# Antibody Fv designs against a Sphingomonas Hpt domain-containing protein

The binder covers a mostly helical surface on an Hpt domain-containing protein from an unclassified Sphingomonas. One stretch of this surface offers small and aliphatic side chains alongside a histidine, while the other is rich in acidic residues. All structures and binding effects described here are computed predictions, and none has been measured.

Target sequence: MNEPTDLTERMRPLRARFLKRLSEDREALLVAHAGADAAALHAICHRLAGNAGLFGFTELGGAARRVEDAIVNDQEPDLRDRLIDQLLEMLTATVQDPEP

Starting antibody Fv: VH: EVKLHQSGAELVNPGASVKISCKAPGYNIIFRIMEWVKQRPGHGLEWIGEIFLALDRINYNEKFKDKATFTADTSSNTAYMQLSSLTSDDSAVYYCAKNPREYWGQGTTVTVSS VL: DIELTQSPSSMYASLGERVTITCKASQDISDGLNWFQQKPGKSPKTLIYHANKLKDGVPSRFSGSGSGQDYSLIISSLEFEDMGIYYCLQGKNYPYTFGGGTKLELK

The two are predicted to dock like this:
Amino acid sequence: MNEPTDLTERMRPLRARFLKRLSEDREALLVAHAGADAAALHAICHRLAGNAGLFGFTELGGAARRVEDAIVNDQEPDLRDRLIDQLLEMLTATVQDPEP
Amino acid sequence: EVKLHQSGAELVNPGASVKISCKAPGYNIIFRIMEWVKQRPGHGLEWIGEIFLALDRINYNEKFKDKATFTADTSSNTAYMQLSSLTSDDSAVYYCAKNPREYWGQGTTVTVSS
Amino acid sequence: DIELTQSPSSMYASLGERVTITCKASQDISDGLNWFQQKPGKSPKTLIYHANKLKDGVPSRFSGSGSGQDYSLIISSLEFEDMGIYYCLQGKNYPYTFGGGTKLELK
Repeated sequence: MNEPTDLTERMRPLRARFLKRLSEDREALLVAHAGADAAALHAICHRLAGNAGLFGFTELGGAARRVEDAIVNDQEPDLRDRLIDQLLEMLTATVQDPEP
Repeated sequence: EVKLHQSGAELVNPGASVKISCKAPGYNIIFRIMEWVKQRPGHGLEWIGEIFLALDRINYNEKFKDKATFTADTSSNTAYMQLSSLTSDDSAVYYCAKNPREYWGQGTTVTVSS
Repeated sequence: DIELTQSPSSMYASLGERVTITCKASQDISDGLNWFQQKPGKSPKTLIYHANKLKDGVPSRFSGSGSGQDYSLIISSLEFEDMGIYYCLQGKNYPYTFGGGTKLELK
């Protein structure tokens, strides 16, 4: 009880900080997407892809990685836009109802 | 190439209202800025304003804030601009556009009868 | 409101000629400038965004340059299909504003 409960309680502030950042990242991603700012898109998606799985958001992290890869590989703009829309849908849902 | 599709030409009486639609197949309008632009012969282009649904932001050019109203129907992925209290000065071609890598709609001609 | 002054308002040019159209903003717009072309009876077509980024599918003879308040659209070698009216648009500050246009005609 003590060790598993203690570890869970230590992770709670880190998870809360991550979730607060998700709302900020969603807004930044929306602005970067609207402005066609590839560097900002890449930076946001790189962070999400690296961090989301740590807090149980593996699918969100995967969606972010697909966008990151599409930017790095200079994939077709229509494909990138669809991947960004998918990421934004998932991010919006997560911000509204974080991990049931 | 995906284009924005606008509703057809309108012939309307002074004082009436008109609602122009702009469909964006292949893109989710929630996550895009939709711009509206007016063009009259000899008067160039005027920015009416924009709507960004995901951030709940609407920005009107002050010149048009009492003239134009932006709405959207996310289920049909369609943006709308309503023009109210029409006068002959409102006769123009109206465009929707998605910035900055935009496609422009084909334009909607509004003619206000004398 | 930010005023955009395009120069010239109209011009004649020969096929193969290098054409330069300028857009001067009344204040710094930090590369928040687009260029677009409109042919008679057609909707506008975006050529350049963020001052110097060529939109996909636009011929490489088009380029944009400038910064701050002073921007240029350059056609390196004029082709017949390039005739029309060219506009700049600033998207830095509300309300967004257009230049007055430059009508490009074949000499």

Binder residues are labelled heavy or light, and numbering is sequential along each chain. At the start, heavy Phe52, Ala54 and Leu55 in CDR-H2 gather around target Leu30. CDR-H1 reaches target Asp85 and Glu89, and heavy Arg101 in CDR-H3 pairs with target Asp81. Each design is built on the best design so far.

## 1. Heavy Arg32His and light Asp31Asn

With heavy Arg32His and light Asp31Asn, the design ranks far below the start. In CDR-H1, heavy Arg32 hydrogen-bonds to target His33, lies against it and forms a salt bridge with target Asp85. Light Asp31 has no stable contact. A shorter, mostly neutral histidine would probably give up the salt bridge, but the variant cannot be placed reliably and the changes are not separated here.

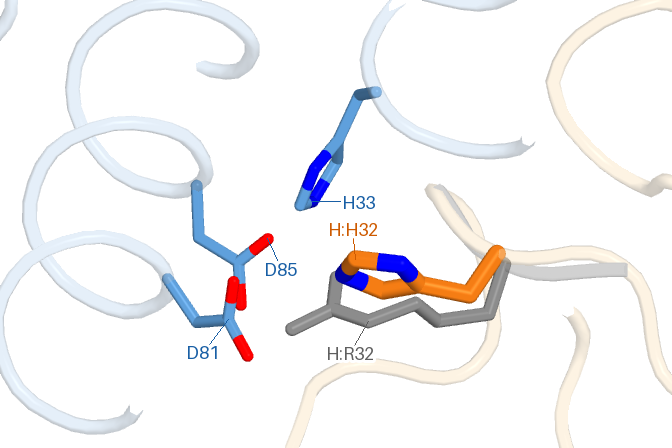
Heavy Arg32His, overlaid on the earlier pose near target His33, Asp81 and Asp85, with the old side chain gray, the new one orange and target residues blue. Dashes in these pictures mark polar contacts in a single prediction; the text goes by what most predictions agree on, which may be fewer bonds.

## 2. Heavy Ala54Phe

Heavy Ala54Phe sends computed binding sharply down. The alanine's methyl group rests on target Leu30. No dependable pose emerges for phenylalanine, though a reasonable inference is that its ring is too large for this close approach of CDR-H2.

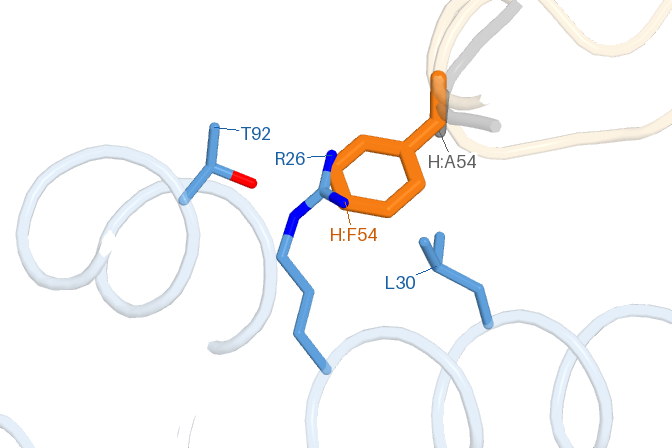
Heavy Ala54Phe, overlaid on the earlier pose near target Arg26, Leu30 and Thr92.

## 3. Heavy Asn28Lys

Heavy Asn28Lys is predicted to be beneficial and is carried forward. In CDR-H1, the asparagine hydrogen-bonds to target Glu89 and, through its backbone, to target Asp85. Lysine keeps the backbone bond, packs against Asp85 and forms a salt bridge with Glu89. A long, positive side chain appears well matched to this acidic helix.

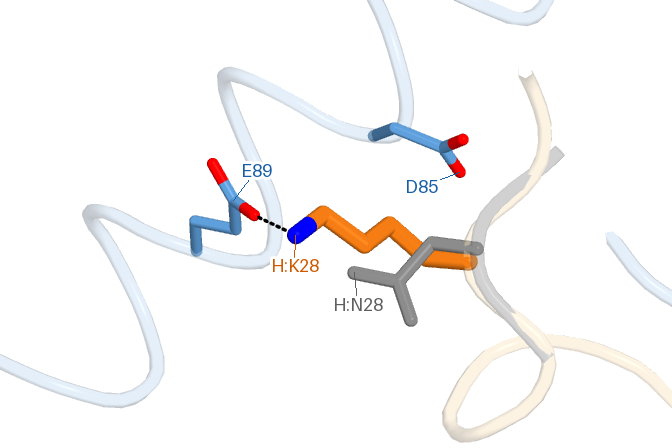
Heavy Asn28Lys with target Asp85 and Glu89.

## 4. Heavy Lys28Gln and Ala54Leu

Combining heavy Lys28Gln and Ala54Leu gives a design predicted to bind much more weakly than design 3. Its pose is uncertain. Glutamine cannot keep the salt bridge to target Glu89, and leucine adds bulk beside target Leu30, so either change could contribute.

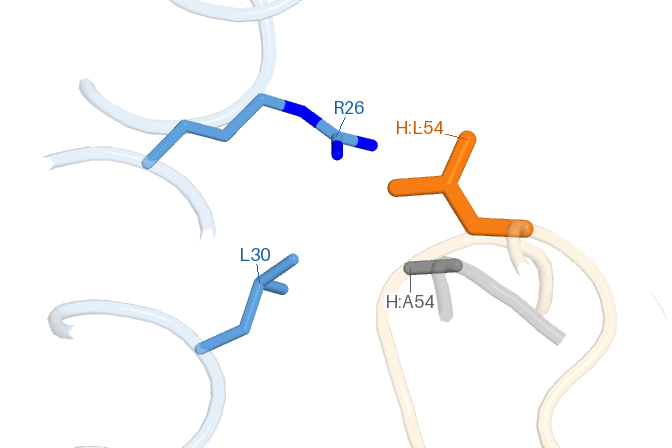
Heavy Ala54Leu, overlaid on the earlier pose near target Arg26 and Leu30.

## 5. Heavy Lys28Tyr and Phe52Gly, light Tyr49Arg

Heavy Lys28Tyr and Phe52Gly with light Tyr49Arg rank far lower, and the complex has no reliable model. The heavy changes remove the charge facing target Glu89 and the ring covering target Leu30 and Ala34. Light Tyr49, a framework residue, only grazes target Ala36. The share of each change is unknown.

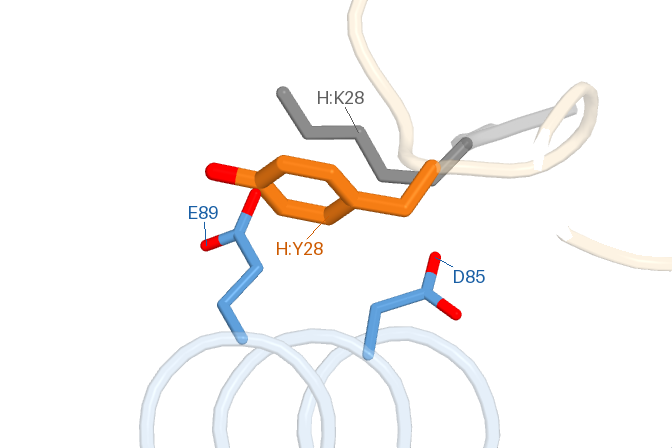
Heavy Lys28Tyr, overlaid on the earlier pose near target Asp85 and Glu89.

## 6. Heavy Leu55Asn

On its own, heavy Leu55Asn is predicted to be strongly deleterious. Leucine lies against target Glu27 and Leu30, whereas asparagine only brushes Glu27. The shorter, polar side chain probably fails to supply the nonpolar cover that Leu30 favors.

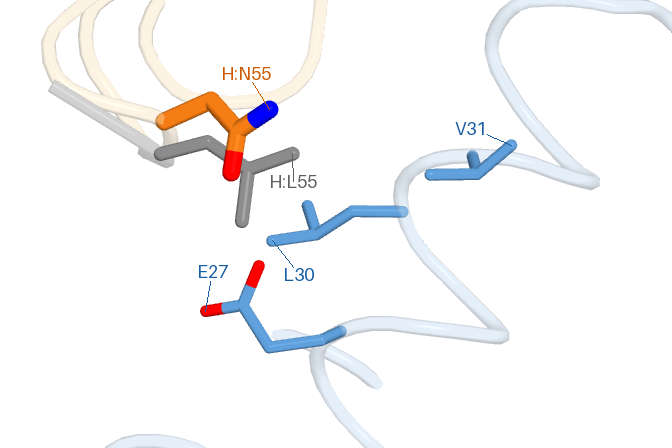
Heavy Leu55Asn with target Glu27, Leu30 and Val31.

## 7. Heavy Arg32His

Heavy Arg32His alone ranks far below design 3. Histidine keeps the hydrogen bond and packing with target His33, but the salt bridge to target Asp85 becomes a hydrogen bond. Heavy Pro100 also loses contact with target Ala34. The missing charge pair is a plausible cost in this background.

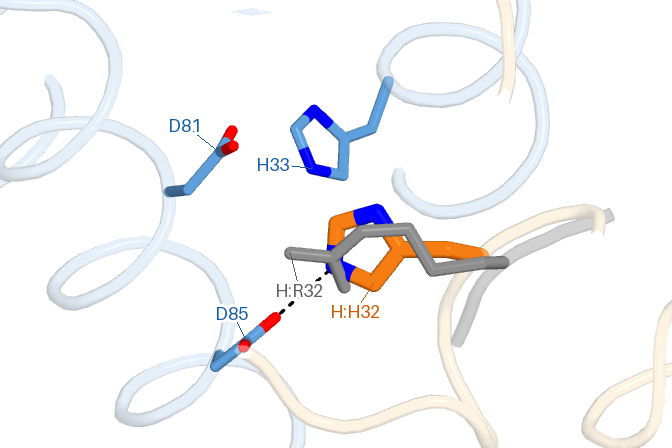
Heavy Arg32His with target His33, Asp81 and Asp85.

## 8. Heavy Phe31Arg

Computed binding falls steeply with heavy Phe31Arg. This CDR-H1 phenylalanine spans both stretches of the site, touching target Leu30, Asp85, Leu88 and Glu89. The variant has no trustworthy pose, but the two leucines probably make a poor setting for a charge, despite the acids nearby.

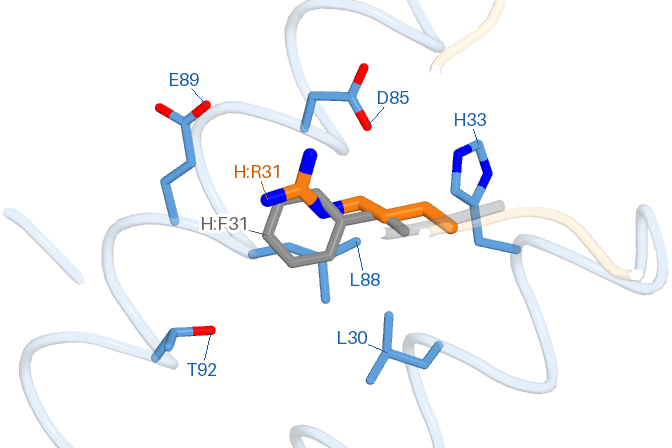
Heavy Phe31Arg with target Leu30, His33, Asp85, Leu88, Glu89 and Thr92.

## 9. Heavy Phe52Tyr and light Asp56Glu

The design carrying heavy Phe52Tyr and light Asp56Glu is predicted to bind more tightly and becomes the best design so far. Tyrosine preserves the ring contacts with target Leu30 and Ala34 and adds a hydrogen bond to the Leu30 backbone. In CDR-L2, the longer glutamate rests on target Pro77, which aspartate hardly reached, although it brings a like charge near target Glu76. Heavy Pro100 also gains contact with target His33. The new hydrogen bond is an attractive explanation, but neither change is tested alone.

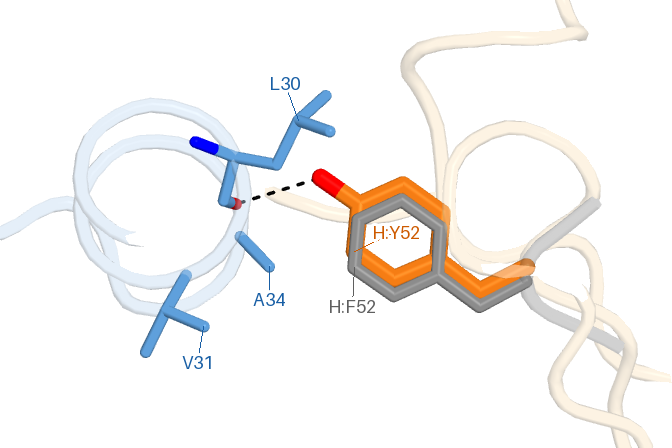
Heavy Phe52Tyr with target Leu30, Val31 and Ala34.

## 10. Heavy Arg32His

Applied to design 9, heavy Arg32His ranks lower. Histidine hydrogen-bonds to target His33 and Asp85 and packs against both, as well as Asp81. Elsewhere, heavy Tyr103 gains a hydrogen bond to target Asp78, and light Glu56 leaves target Pro77. The added contacts apparently do not make up for the losses, which include the Asp85 salt bridge.

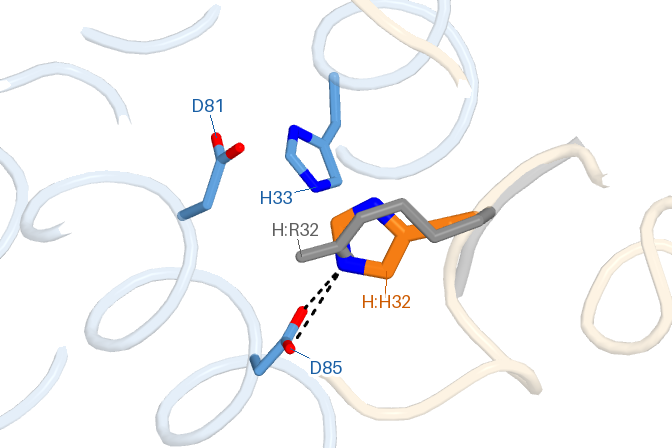
Heavy Arg32His beside target His33, Asp81 and Asp85.

## 11. Heavy Ala54Gly and Pro100Glu

Together, heavy Ala54Gly and Pro100Glu are predicted to be highly deleterious. Glycine retains a backbone hydrogen bond to target Arg26 but loses the contact with target Leu30. In CDR-H3, proline sits against target His33 and Ala36, while glutamate merely skims Ala34 and Gly35. The salt bridge from heavy Arg101 to target Asp81 disappears, as does the contact of light Glu56 with target Pro77. Both changes may loosen their loops as well as remove packing.

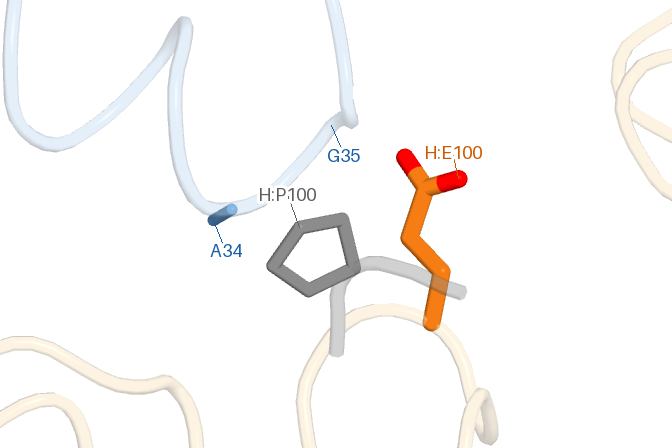
Heavy Pro100Glu near target Ala34 and Gly35, with the old binder overlaid on the new pose.

## 12. Heavy Ile33Glu and Arg101Leu

Heavy Ile33Glu and Arg101Leu bring computed binding far down. Glutamate still touches target Ala34, as isoleucine did. Arginine had rested on target Pro77 and formed salt bridges with Asp78 and Asp81, but leucine makes no lasting contact. Heavy Tyr27 also loses its hydrogen bond to target Asp78, and heavy Pro100 its contact with target His33. Both changes make the binder more negative, which probably suits this acidic surface poorly.

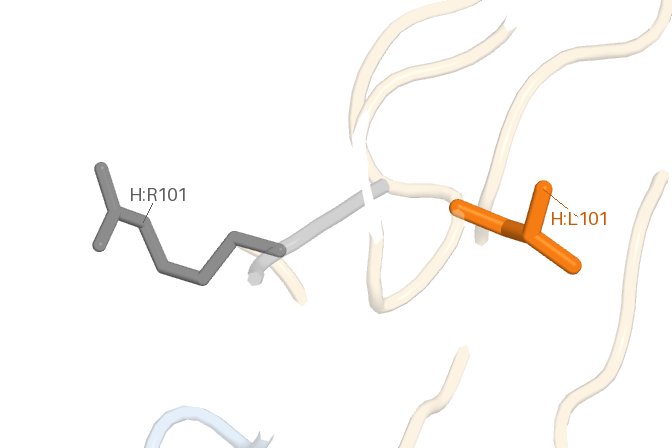
Heavy Arg101Leu, with the old binder overlaid on the new pose and no target residue close enough to draw.

## 13. Heavy Tyr52Arg and Arg57Gly, light Glu56Asn

With heavy Tyr52Arg, heavy Arg57Gly and light Glu56Asn, the design ranks far lower and its placement is unresolved. Losing the tyrosine ring and hydrogen bond at target Leu30 is one likely cost. Heavy Arg57 had no stable contact and light Glu56 touched target Pro77, but neither of those changes can be ruled out.

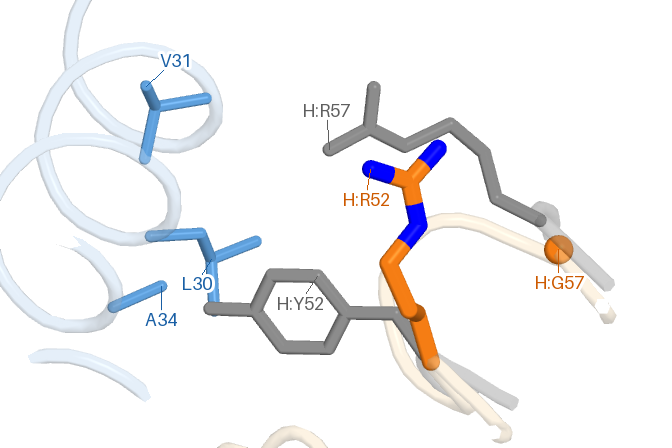
Heavy Tyr52Arg and Arg57Gly with target Leu30, Val31 and Ala34.

## 14. Heavy Lys28Asn, Arg32His and Tyr52Phe

Much weaker binding is predicted for heavy Lys28Asn, Arg32His and Tyr52Phe. There is no reliable pose to inspect. Chemically, the changes remove the positive partners of target Glu89 and Asp85, along with the hydroxyl that can bond to the target Leu30 backbone, and these losses may add up.

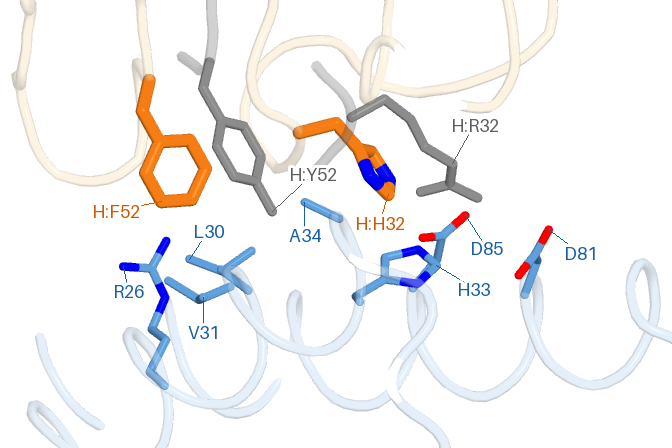
Heavy Tyr52Phe and Arg32His with target residues including Leu30, His33, Ala34 and Asp85.

## 15. Heavy Phe31Tyr, Ala54Val and Pro100Glu

The combination of heavy Phe31Tyr, Ala54Val and Pro100Glu ranks far below design 9, with no well-defined complex. All three original residues make nonpolar contacts. The changes add a hydroxyl near target Leu88, a branched side chain beside Leu30 and a charge near His33 and Ala36, any of which could disturb the fit.

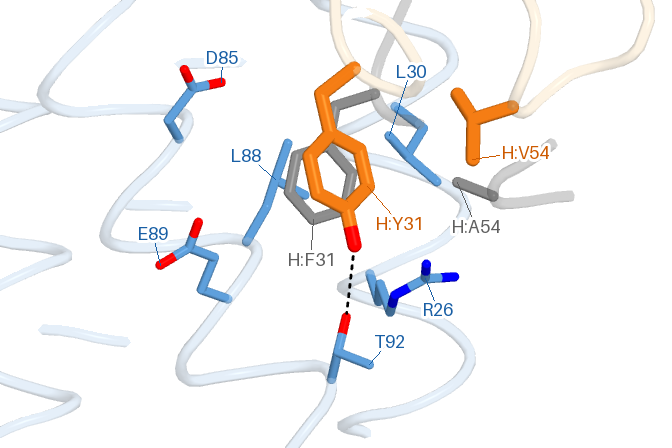
Heavy Phe31Tyr and Ala54Val with target Arg26, Leu30, Asp85, Leu88, Glu89 and Thr92.

## 16. Heavy Arg32His, Ile33Leu and Glu102Ile

Computed binding goes up with heavy Arg32His, Ile33Leu and Glu102Ile, and all three are carried forward. Histidine packs against target His33 and Asp85, with a hydrogen bond to Asp85 replacing the salt bridge. Leucine keeps the contact with target Ala34, and heavy position 102 has no stable contact before or after. Heavy Gly26 gains a backbone hydrogen bond to target Arg82 and heavy Tyr27 settles against that residue, while heavy Phe31 loses contact with target Leu30 and Asp85.

Histidine alone ranks lower on the same parent, so one or both accompanying changes appear to tip the balance. Removing the charge of heavy Glu102 may offset the loss of arginine near an acidic target, but the contacts do not settle this.

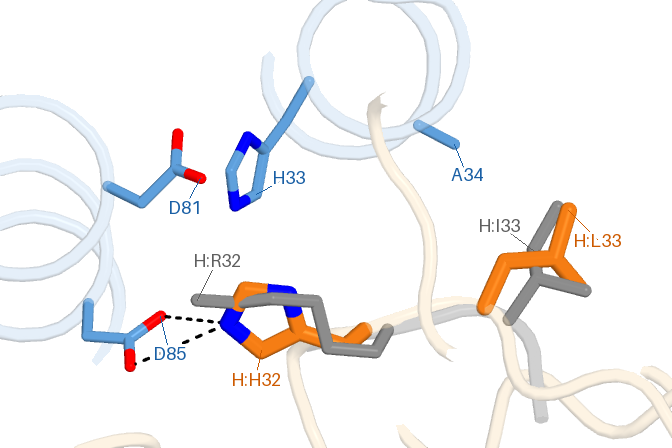
Heavy Arg32His and Ile33Leu with target His33, Ala34, Asp81 and Asp85.

## 17. Heavy Lys28Arg, Phe31Tyr and Tyr52Trp

Heavy Lys28Arg, Phe31Tyr and Tyr52Trp rank far below design 16. Arginine keeps the salt bridge to target Glu89 and the backbone bond to Asp85, but no longer packs against Asp85. Tyrosine adds contact with target Leu30 and a hydrogen bond to Glu89. Tryptophan reaches target Val31 but lacks the bond to the Leu30 backbone, and heavy Leu33 loses contact with target Ala34. The larger side chains may distort the fit, although these mixed shifts do not clearly explain so large a drop.

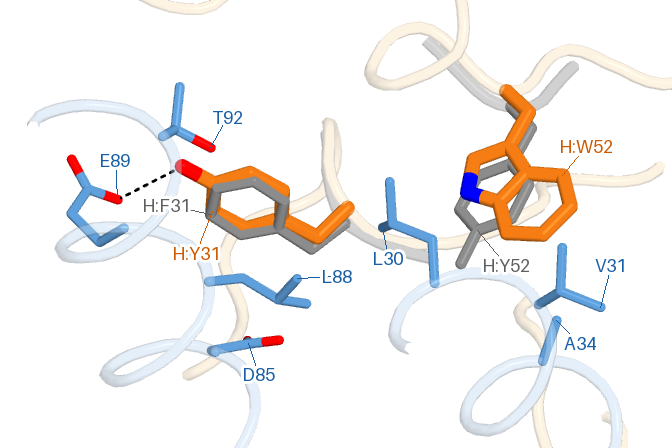
Heavy Phe31Tyr and Tyr52Trp with target residues including Leu30, Val31, Ala34, Leu88 and Glu89.

## Final design and target preferences

Design 16 is the overall best and ranks far above the start, with a confidently predicted interface. It carries heavy Asn28Lys, Arg32His, Ile33Leu, Phe52Tyr and Glu102Ile, plus light Asp56Glu.

Final sequence: VH: EVKLHQSGAELVNPGASVKISCKAPGYKIIFHLMEWVKQRPGHGLEWIGEIYLALDRINYNEKFKDKATFTADTSSNTAYMQLSSLTSDDSAVYYCAKNPRIYWGQGTTVTVSS VL: DIELTQSPSSMYASLGERVTITCKASQDISDGLNWFQQKPGKSPKTLIYHANKLKEGVPSRFSGSGSGQDYSLIISSLEFEDMGIYYCLQGKNYPYTFGGGTKLELK

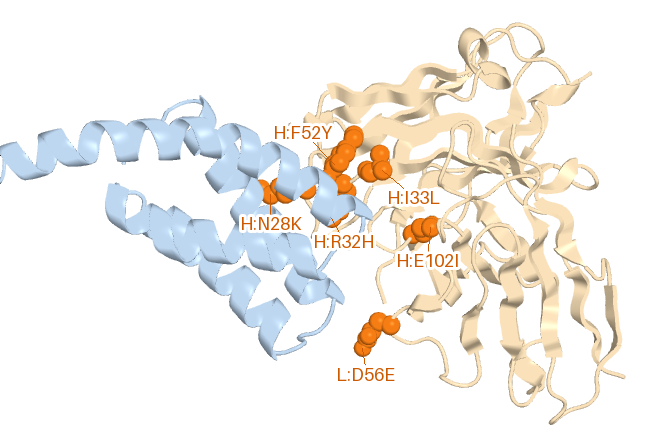
The final complex, with the target pale blue, the binder pale orange and side chains that differ from the start as orange spheres.

Along the acidic helix, the predictions favor positive side chains: lysine at heavy 28 for target Glu89, and arginine at heavy 101 for target Asp81. At heavy 32, arginine is preferred when that position alone is changed, and histidine is favored only in the design with heavy Leu33 and Ile102.

Over target Leu30, Ala34 and Leu88, the predictions favor closely fitted, largely nonpolar side chains: phenylalanine at heavy 31, tyrosine at 52, alanine at 54 and leucine at 55, with heavy Pro100 against target His33 and Ala36. Single changes argue against a charge at heavy 31, a large ring at 54 and a short polar residue at 55. Combined changes suggest, less directly, avoiding other replacements at heavy 52 and 54, new acids at heavy 33 or 100, and loss of the positive charges at heavy 28 and 101.